Minibinder variants against an Ehrlichia S1 domain

The target was the S1 motif domain of polyribonucleotide nucleotidyltransferase from Ehrlichia chaffeensis. The site lay mostly on its beta strands and adjoining loops, where hydrophobic and aromatic side chains sat among polar and charged ones.

Target sequence: GKVFEGTVVEIMKFGAFVSFLGGKKGLVHISEIRNEHISSVGSVISLNDKVKVLVIGIDREHIQLSMR

Starting binder, 83 residues: SKQAEKDRKEVIKILRSADKIAEDAENGRGSKSSNIRKLKKNIKKLENVIKKIEKAGRFGIFLRIYKKILKDLKKELKIIESQ

In silico complex, binder last:
């Protein structure tokens, strides 16, 4: 898998959406944000943060990402 | 496939709805009973999507993630019920 730089475009209780590669969007589930348990997505990342993401699943227009 | 795309769109809608319900409950918006009813509806919808994916034999990373989301929604339901 390749690591890409993306921008956090939406923060939710259960994860975040990240935009990368000029407009692709992927979901990062809360369990994929850090190796350790986190209680809140917003406590670790903020809207518009630049983050590194690994693509761990692709199905057409839906992309599953990891920040671990 | 068109069905996989529909499943993904449905799961994203469920997740966004559940996020709103959790936020409302945390901030005292809406009644406890209304928030429980709405979240149970989302849980049922996600269970149906998972069953459909399993029946089609589409096992993989997306199914695994959808099951994690289901677990999270059930935990959130228990939190709201305990308030």
């Amino acid at each position: 898998g390749k690591v890409f730089e993306g921008t956090v475009v939406e923060i939710m209780k259960f994860g975040a959406f990240v935009s990368f590669l000029g407009g692709k969007k992927g979901l990062v589930h809360i369990s994929e944000i850090r190796n350790e348990h986190i209680s809140s997505v917003g406590s670790v990342i903020s809207l518009n943060d630049k983050v590194k993401v690994l693509v761990i699943g692709i199905d057409r227009e839906h992309i599953q990402l990891s920040m671990r | 496939s068109k069905q996989a795309e529909k499943d993904r769109k449905e799961v994203i809608k469920i997740l966004r709805s559940a996020d709103k319900i959790a936020e409302d409950a945390e901030n005292g918006r809406g009644s406890k009973s209304s928030n429980i009813r709405k979240l149970k509806k989302n849980i049922k919808k996600l269970e149906n999507v998972i069953k459909k994916i399993e029946k089609a034999g589409r096992f993989g990373i997306f199914l695994r993630i959808y099951k994690k989301i289901l677990k999270d929604l059930k935990k959130e339901l228990k939190i709201i019920e305990s308030q």

Every structure and outcome described here was predicted by computation, and none was measured.

The starting binder faced the target with helices 1 and 3. Helix 1 laid L15 against target M12, F14 and L27, while helix 3 ran from the target strand around I58 across to H29 and the loop bearing K13 and F14. Each variant was made from, and compared with, the best design so far, called the baseline.

The first variant combined D72N and E76A in helix 3. Binder D72 had rested against target F14 and hydrogen-bonded to H29, while binder E76 had touched target K13 and F14, forming a salt bridge with the lysine. The variant ranked lower and was set aside. It could not be placed reliably on the target, so its contacts were unknown. Alanine cannot form a salt bridge, a possible cost, but the effects of the two substitutions could not be separated.

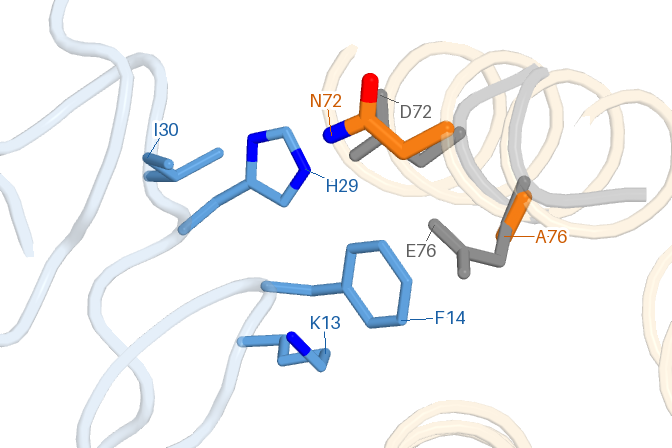
D72N and E76A near target K13, F14 and H29, with old side chains in gray, new ones in orange and target residues in blue. Here and below, any dashes link polar atoms that lie close in one sampled model; the text goes by what most predictions agree on, which may be fewer bonds.

D72W put a large aromatic ring in place of the aspartate that met target F14 and H29. The predicted effect was negative. No dependable binding geometry emerged, though tryptophan may have been too bulky for a spot where a short polar group had reached the histidine.

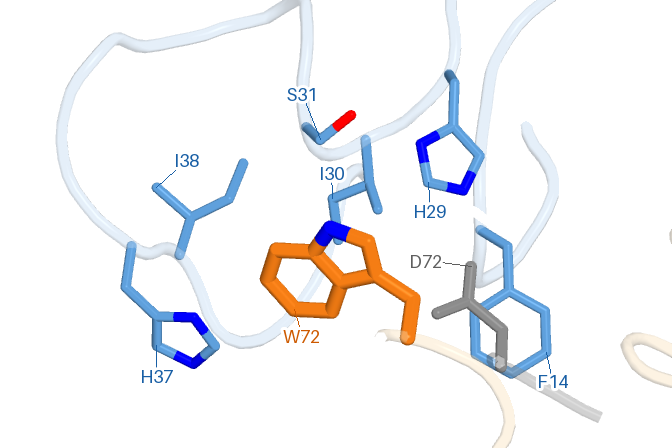
D72W with target F14, H29, I30 and H37.

I61S and F62N made two hydrophobic residues of helix 3 smaller and polar. The isoleucine had leaned on target I56, and the phenylalanine had covered target G57, I58, D59 and Q64. This variant ranked about level with the baseline, which was retained. Its position on the target was uncertain, so contacts could not explain why the change mattered so little.

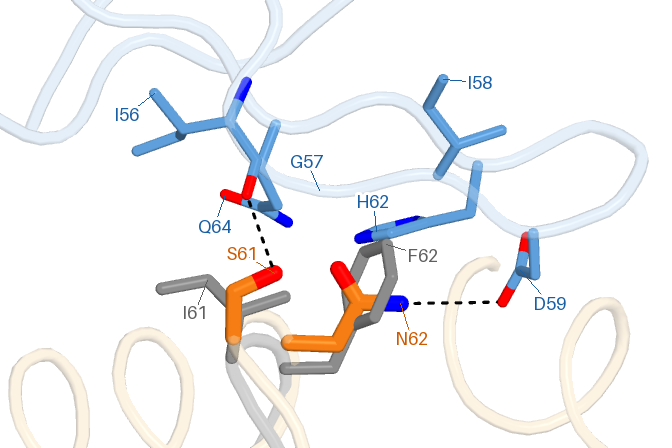
I61S and F62N beside target I56 through D59, H62 and Q64.

F62N was then paired with D72T, altering both the ring that lay over target G57 to D59 and the hydrogen-bond partner of target H29. The pair ranked lower. The model left the interface unresolved. Threonine's branched side chain might reach the histidine poorly, but it was not tested alone.

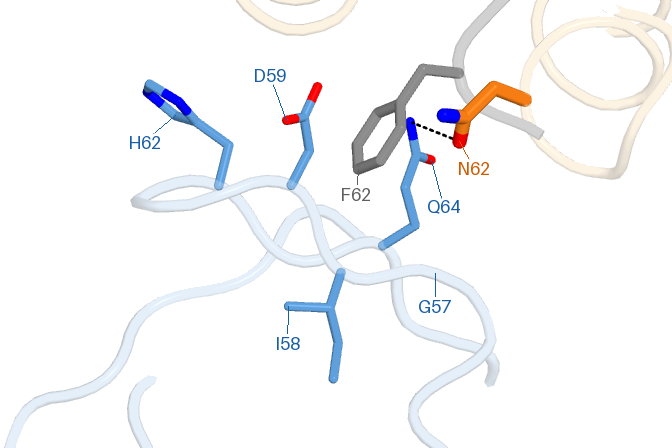
F62N with target G57, I58, D59, H62 and Q64.

D19Q and I61M changed one residue on each contacting helix. Binder D19, in helix 1, had touched target M12 and hydrogen-bonded to the backbone of K13; binder I61 had met target I56. Together they had a negative predicted effect, and no trustworthy arrangement of the complex resulted. Glutamine may have been too long so near the target backbone, although the methionine could equally have been responsible.

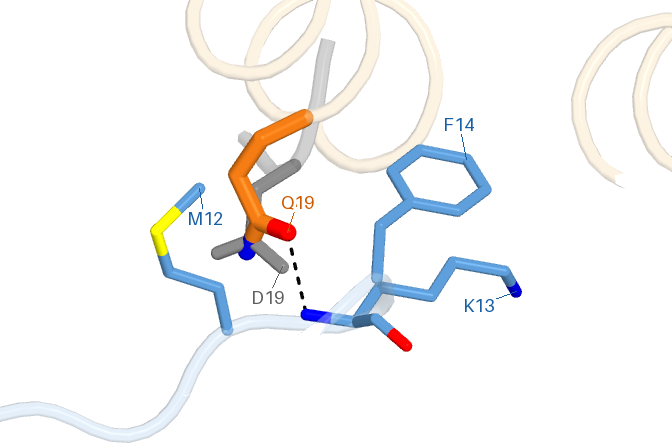
D19Q beside target M12, K13 and F14.

The next variant carried E5W and E76D. In helix 1, E5 had formed a salt bridge with target R60 while lying near the like charge of target E61. At the other end of the interface, binder E76 had paired with target K13 and touched F14. The result ranked below the baseline. With its placement unclear, disruption of either charge pair was only a possible explanation.

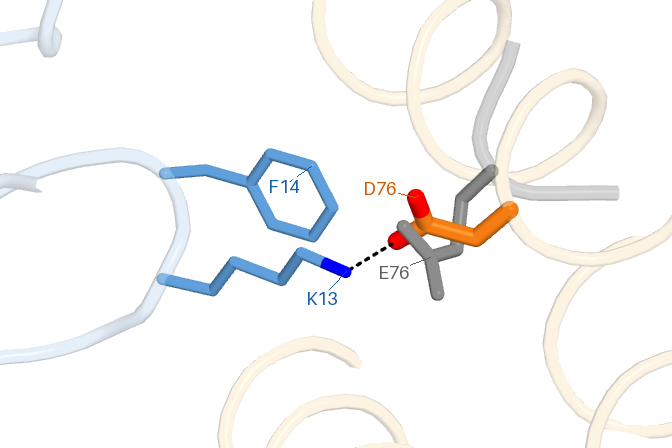
E76D beside target K13 and F14.

D72M exchanged the aspartate at target F14 and H29 for a flexible, nonpolar side chain. Its predicted effect was negative, and the binder had no well-defined position. Taken with the tryptophan result, this suggested that extra hydrophobic surface was a poor trade for a short polar contact with the histidine.

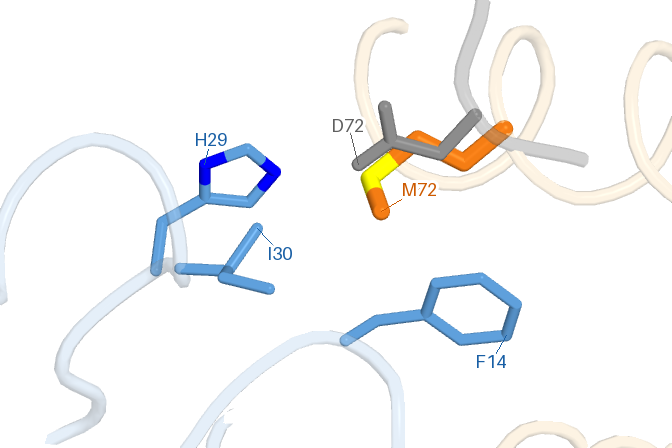
D72M with target F14, H29 and I30.

R8L replaced a helix 1 arginine that had lain against target D59 and H62, engaging D59 through both a salt bridge and a hydrogen bond to its backbone. The ranking was essentially unchanged, and the substitution was not kept. The leucine's contacts could not be established. Since its side chain can make neither polar interaction, those may have contributed little.

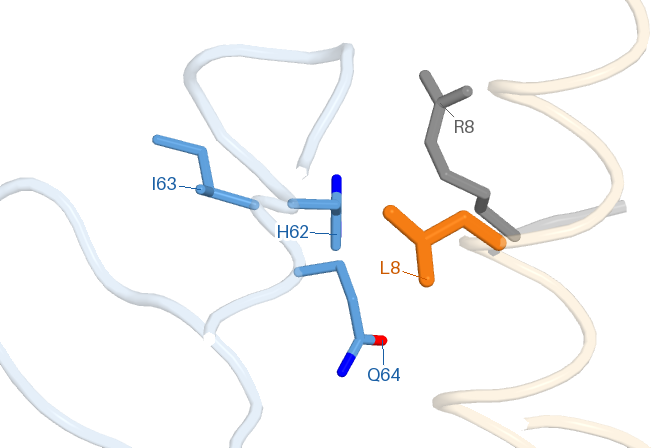
R8L near target H62, I63 and Q64, with the old binder laid onto the new pose.

D19I came with K68N. The aspartate had contacted target M12 and the K13 backbone, and the helix 3 lysine had rested on target H29 while forming a salt bridge with E32. This combination ranked lower and gave no interface reliable enough to read. Isoleucine's inability to make a side-chain hydrogen bond was one plausible cause, confounded by the change at binder position 68.

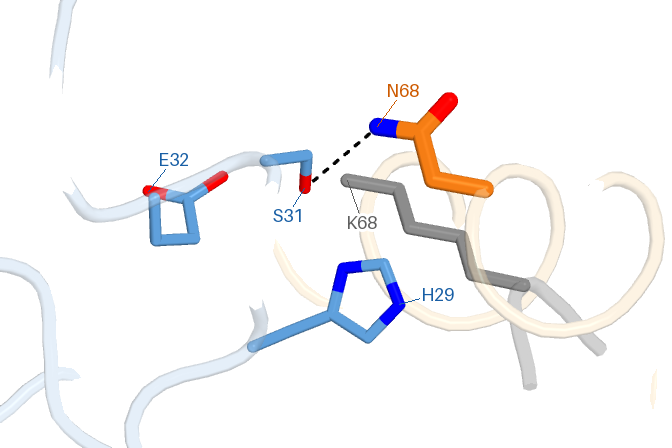
K68N near target H29, S31 and E32.

R16K and D19Y lay about a turn apart on helix 1, where the arginine had paired with target E10 and the aspartate had sat against target M12 and K13. The predicted effect was negative. Where this binder would sit remained in doubt. Tyrosine may have crowded the target loop, or lysine may have matched the glutamate less well despite keeping the charge.

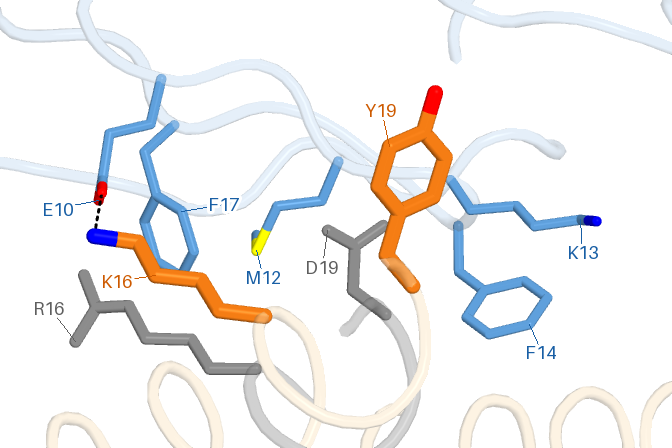
R16K and D19Y with target E10, M12, K13, F14 and F17.

R8K and I61Y shortened the basic residue at target D59 and H62 and enlarged the residue at target I56. The variant ranked slightly lower, leaving the starting design as the baseline. Its modelled placement was too uncertain to account for the small difference.

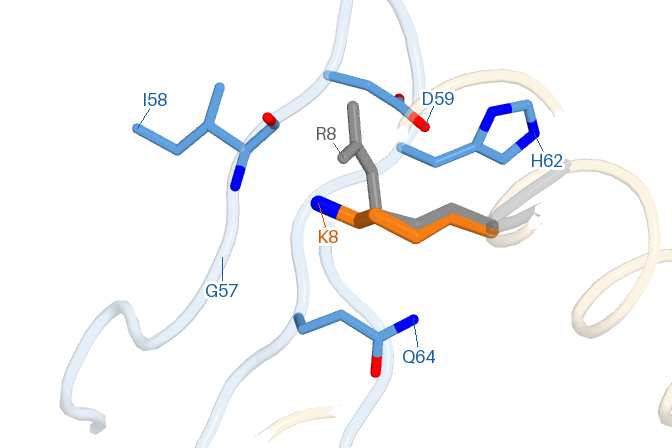
R8K near target D59, H62 and Q64, with the old binder superimposed on the new pose.

D19S and D72N replaced two aspartates with neutral polar residues, the first at target M12 and K13, the second at target F14 and H29. This variant ranked far higher and became the baseline. Binder S19 nestled against target M12 and K13 and hydrogen-bonded to the backbone of both K13 and F14, while binder N72 preserved the aspartate's contacts. Along helix 1, R16 now touched target M12, A22 reached target F14, and E23 bonded to the target K13 backbone. Packing was lost between binder I12 and target H62, and between binder E76 and target K13. A small hydroxyl side chain plausibly fitted the loop more closely, and neutral groups generally cost less to bury than carboxylates, but the gain belonged to the pair.

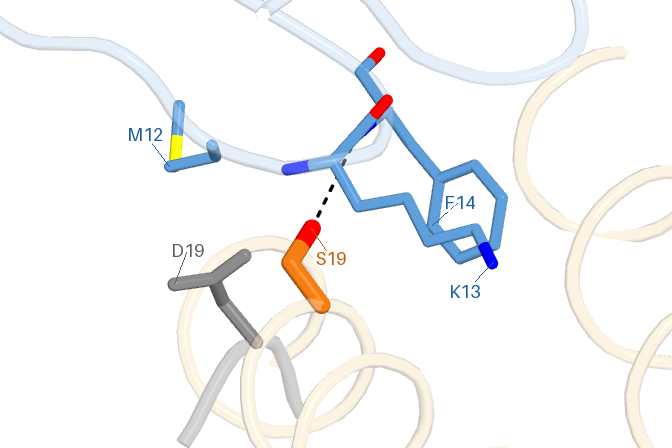
D19S beside target M12, K13 and F14.

On this baseline, F62N was combined with the reversion N72D. The phenylalanine had covered target G57 to D59 and Q64, and the asparagine had met target F14 and H29. The predicted effect was about neutral, so neither was adopted. Binder N62 hydrogen-bonded to the backbone of target I58, D59 and H62, and through its own backbone to Q64; binder D72 kept the asparagine's contacts. The backbone of binder F59 also bonded to target D59, but binder R58 came against the like-charged target R60, and binder L15 left target F14 and L27. The new polar contacts may have roughly offset these costs.

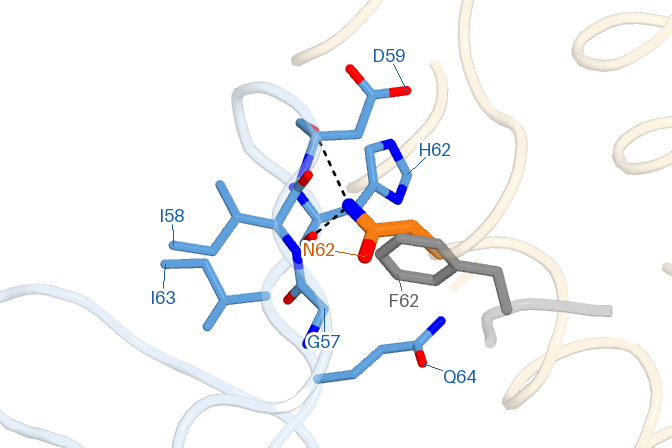
F62N among target I58, D59, H62 and Q64.

R8W placed tryptophan where the baseline's arginine now only rested against target H62. It ranked higher and was carried forward. The indole lay against both L27 and H62 of the target, although binder E23 lost its bond to the target K13 backbone. A broad aromatic ring probably spanned this patch in a way that leucine or lysine could not, though those had been tried in the starting design.

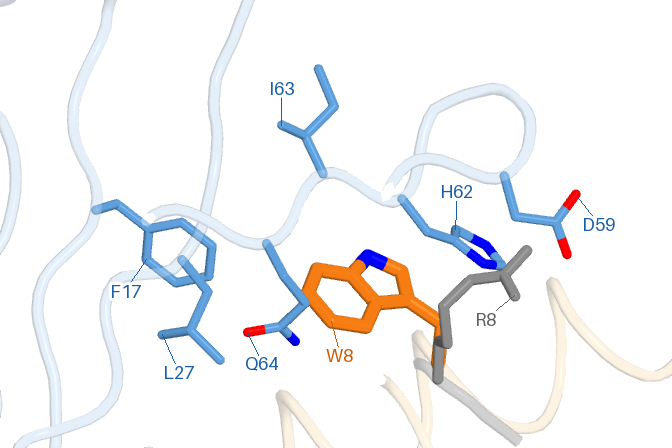
R8W with target F17, L27, D59 and H62.

N72M removed the amide that touched target F14 and hydrogen-bonded to H29. The predicted effect was strongly negative. Methionine touched both residues but made no hydrogen bond, and contacts shifted elsewhere. Binder S19 lost its bond to the target K13 backbone, and binder I65 moved from target H29 and Q64 to E32, while binder L15 and A18 picked up target H29 and F14, respectively. As with D72M, the likely lesson was that a short polar partner for the histidine helped hold the helices in place.

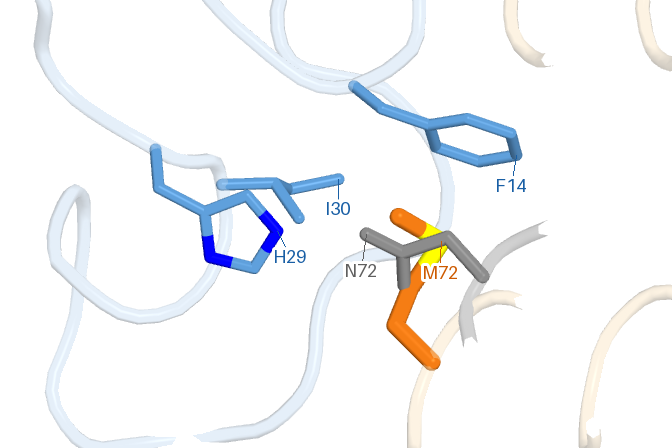
N72M with target F14, H29 and I30.

I65L and K68A changed neighboring turns of helix 3. The isoleucine had contacted target H29 and Q64, and the lysine had lain along H29 and paired with target E32. The variant ranked far higher, and both substitutions entered the baseline. Binder L65 reached target L27 as well as H29 and Q64, whereas A68 only grazed the histidine. Binder I61 traded its packing with target I56 for a hydrogen bond from its backbone to target Q64, and binder I69 lost touch with target H29. Leucine's shape may have suited the strand surface, and alanine may have relieved crowding or steadied the helix. Their shares were unresolved, but the salt bridge was dispensable in this combination.

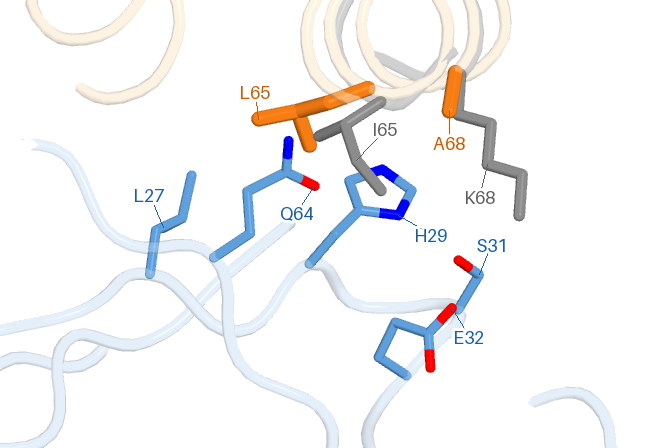
I65L and K68A with target L27, H29, E32 and Q64.

F62L and A68Q followed. The phenylalanine had spread over target G57, I58, D59, H62 and Q64, while the alanine had made only a glancing contact with target H29. The pair ranked lower. Of the ring's partners, leucine kept only D59, and glutamine settled against the target's H29. Binder I61 now touched target Q64 without its backbone hydrogen bond, and binder R16 added packing with target E10. Reduced coverage of the strands, with none of the hydrogen bonds that asparagine had offered there, was a plausible cause, though the glutamine could also have contributed.

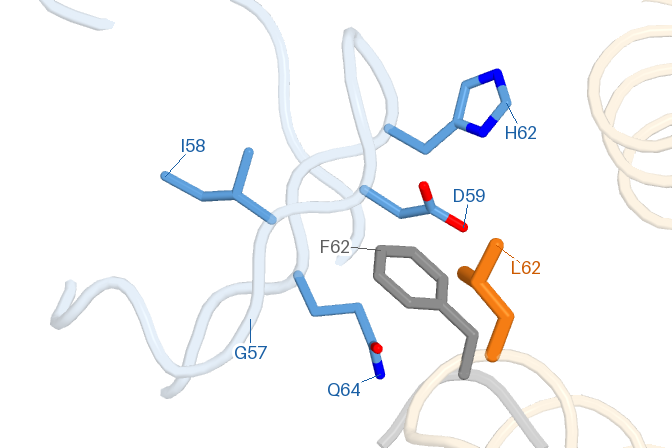
F62L beside target G57, I58, D59, H62 and Q64.

E26Q in helix 1 and E76D in helix 3 altered glutamates that each formed a salt bridge with target K13; the latter also touched target F14. Their joint predicted effect was negative. Binder Q26 had no persistent contact with the target, while D76 kept the salt bridge and the packing. Binder S19 lost its packing with target K13 and its bond to the F14 backbone, binder L15 also left F14, and binder I61 regained target I56. Neutralizing one acid and shortening the other may together have loosened the fit around the loop.

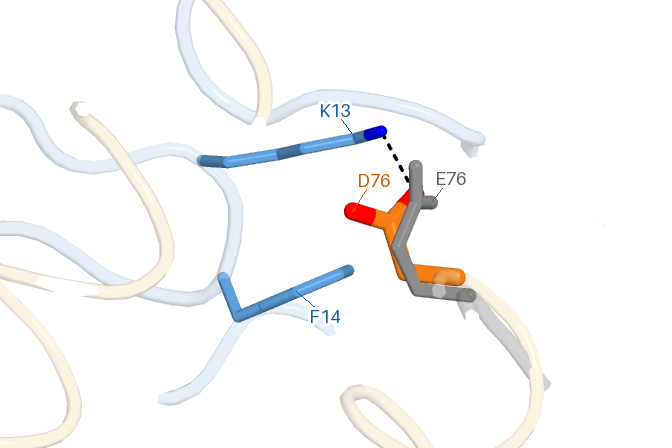
E76D with target K13 and F14.

N72D, on its own, restored the charge on the residue that lay against target F14 and hydrogen-bonded to H29. It ranked slightly lower, so asparagine stayed. The contacts were the same and did not explain the difference, although a neutral amide might be easier to bury beside an aromatic ring.

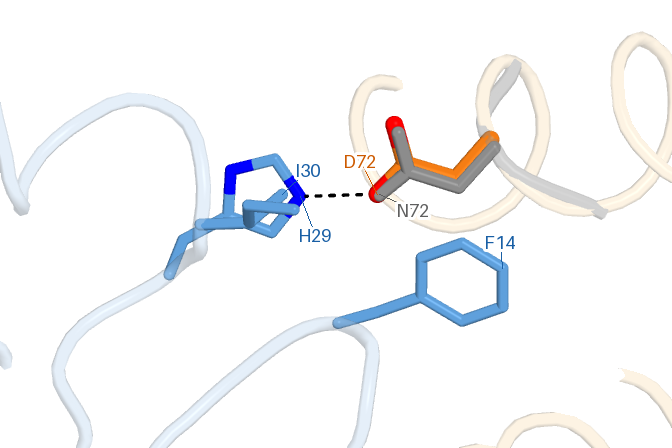
N72D with target F14, H29 and I30.

The best design overall carried R8W, D19S, I65L, K68A and D72N. It ranked far higher than the starting binder, and its interface was predicted with confidence.

Final sequence: SKQAEKDWKEVIKILRSASKIAEDAENGRGSKSSNIRKLKKNIKKLENVIKKIEKAGRFGIFLRLYKAILKNLKKELKIIESQ

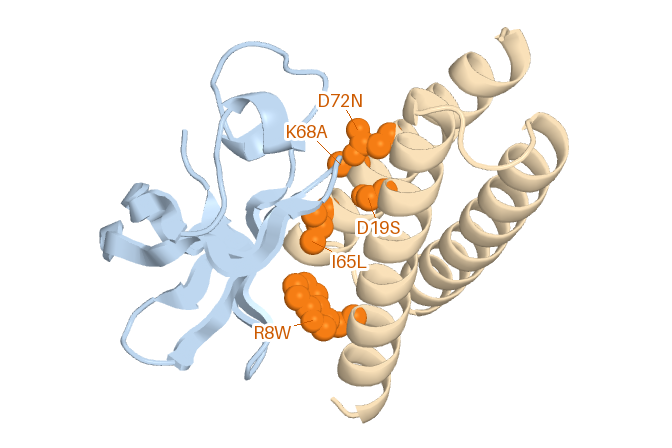
The whole final complex, with the target in pale blue, the binder in pale orange and side chains that differ from the start as orange spheres.

The predictions favored a binder that enclosed target M12, K13 and F14 with compact, neutral polar residues at positions 19 and 72. Serine at 19 bonded to the loop backbone, and asparagine at 72 touched target F14 while bonding to H29. Aspartate was a close second at 72, and the serine was never tested alone. Binder L15, A22 and L73 supplied nonpolar packing around target F14, binder E26 and E76 paired with target K13, and binder R16 paired with target E10. In the final model, binder E23 also bonded to the target K13 backbone.

Across the strands, the predictions favored aromatic and hydrophobic coverage: tryptophan at binder position 8 against target L27 and H62, with a hydrogen bond to the latter in the final model, and leucine at 65 over target L27, H29 and Q64, together with alanine at 68. Binder I12 touched target F17, and the backbone of binder I61 bonded to target Q64. Phenylalanine at 62 covered target G57 to D59, although asparagine was tolerated there in some combinations.

The clearest thing to avoid, by these predictions, was a large nonpolar residue at binder position 72. Variants also ranked lower with glutamine, isoleucine or tyrosine at 19, with leucine at 62, or with the glutamates facing target K13 shortened or neutralized, though each of those substitutions was tested only alongside another.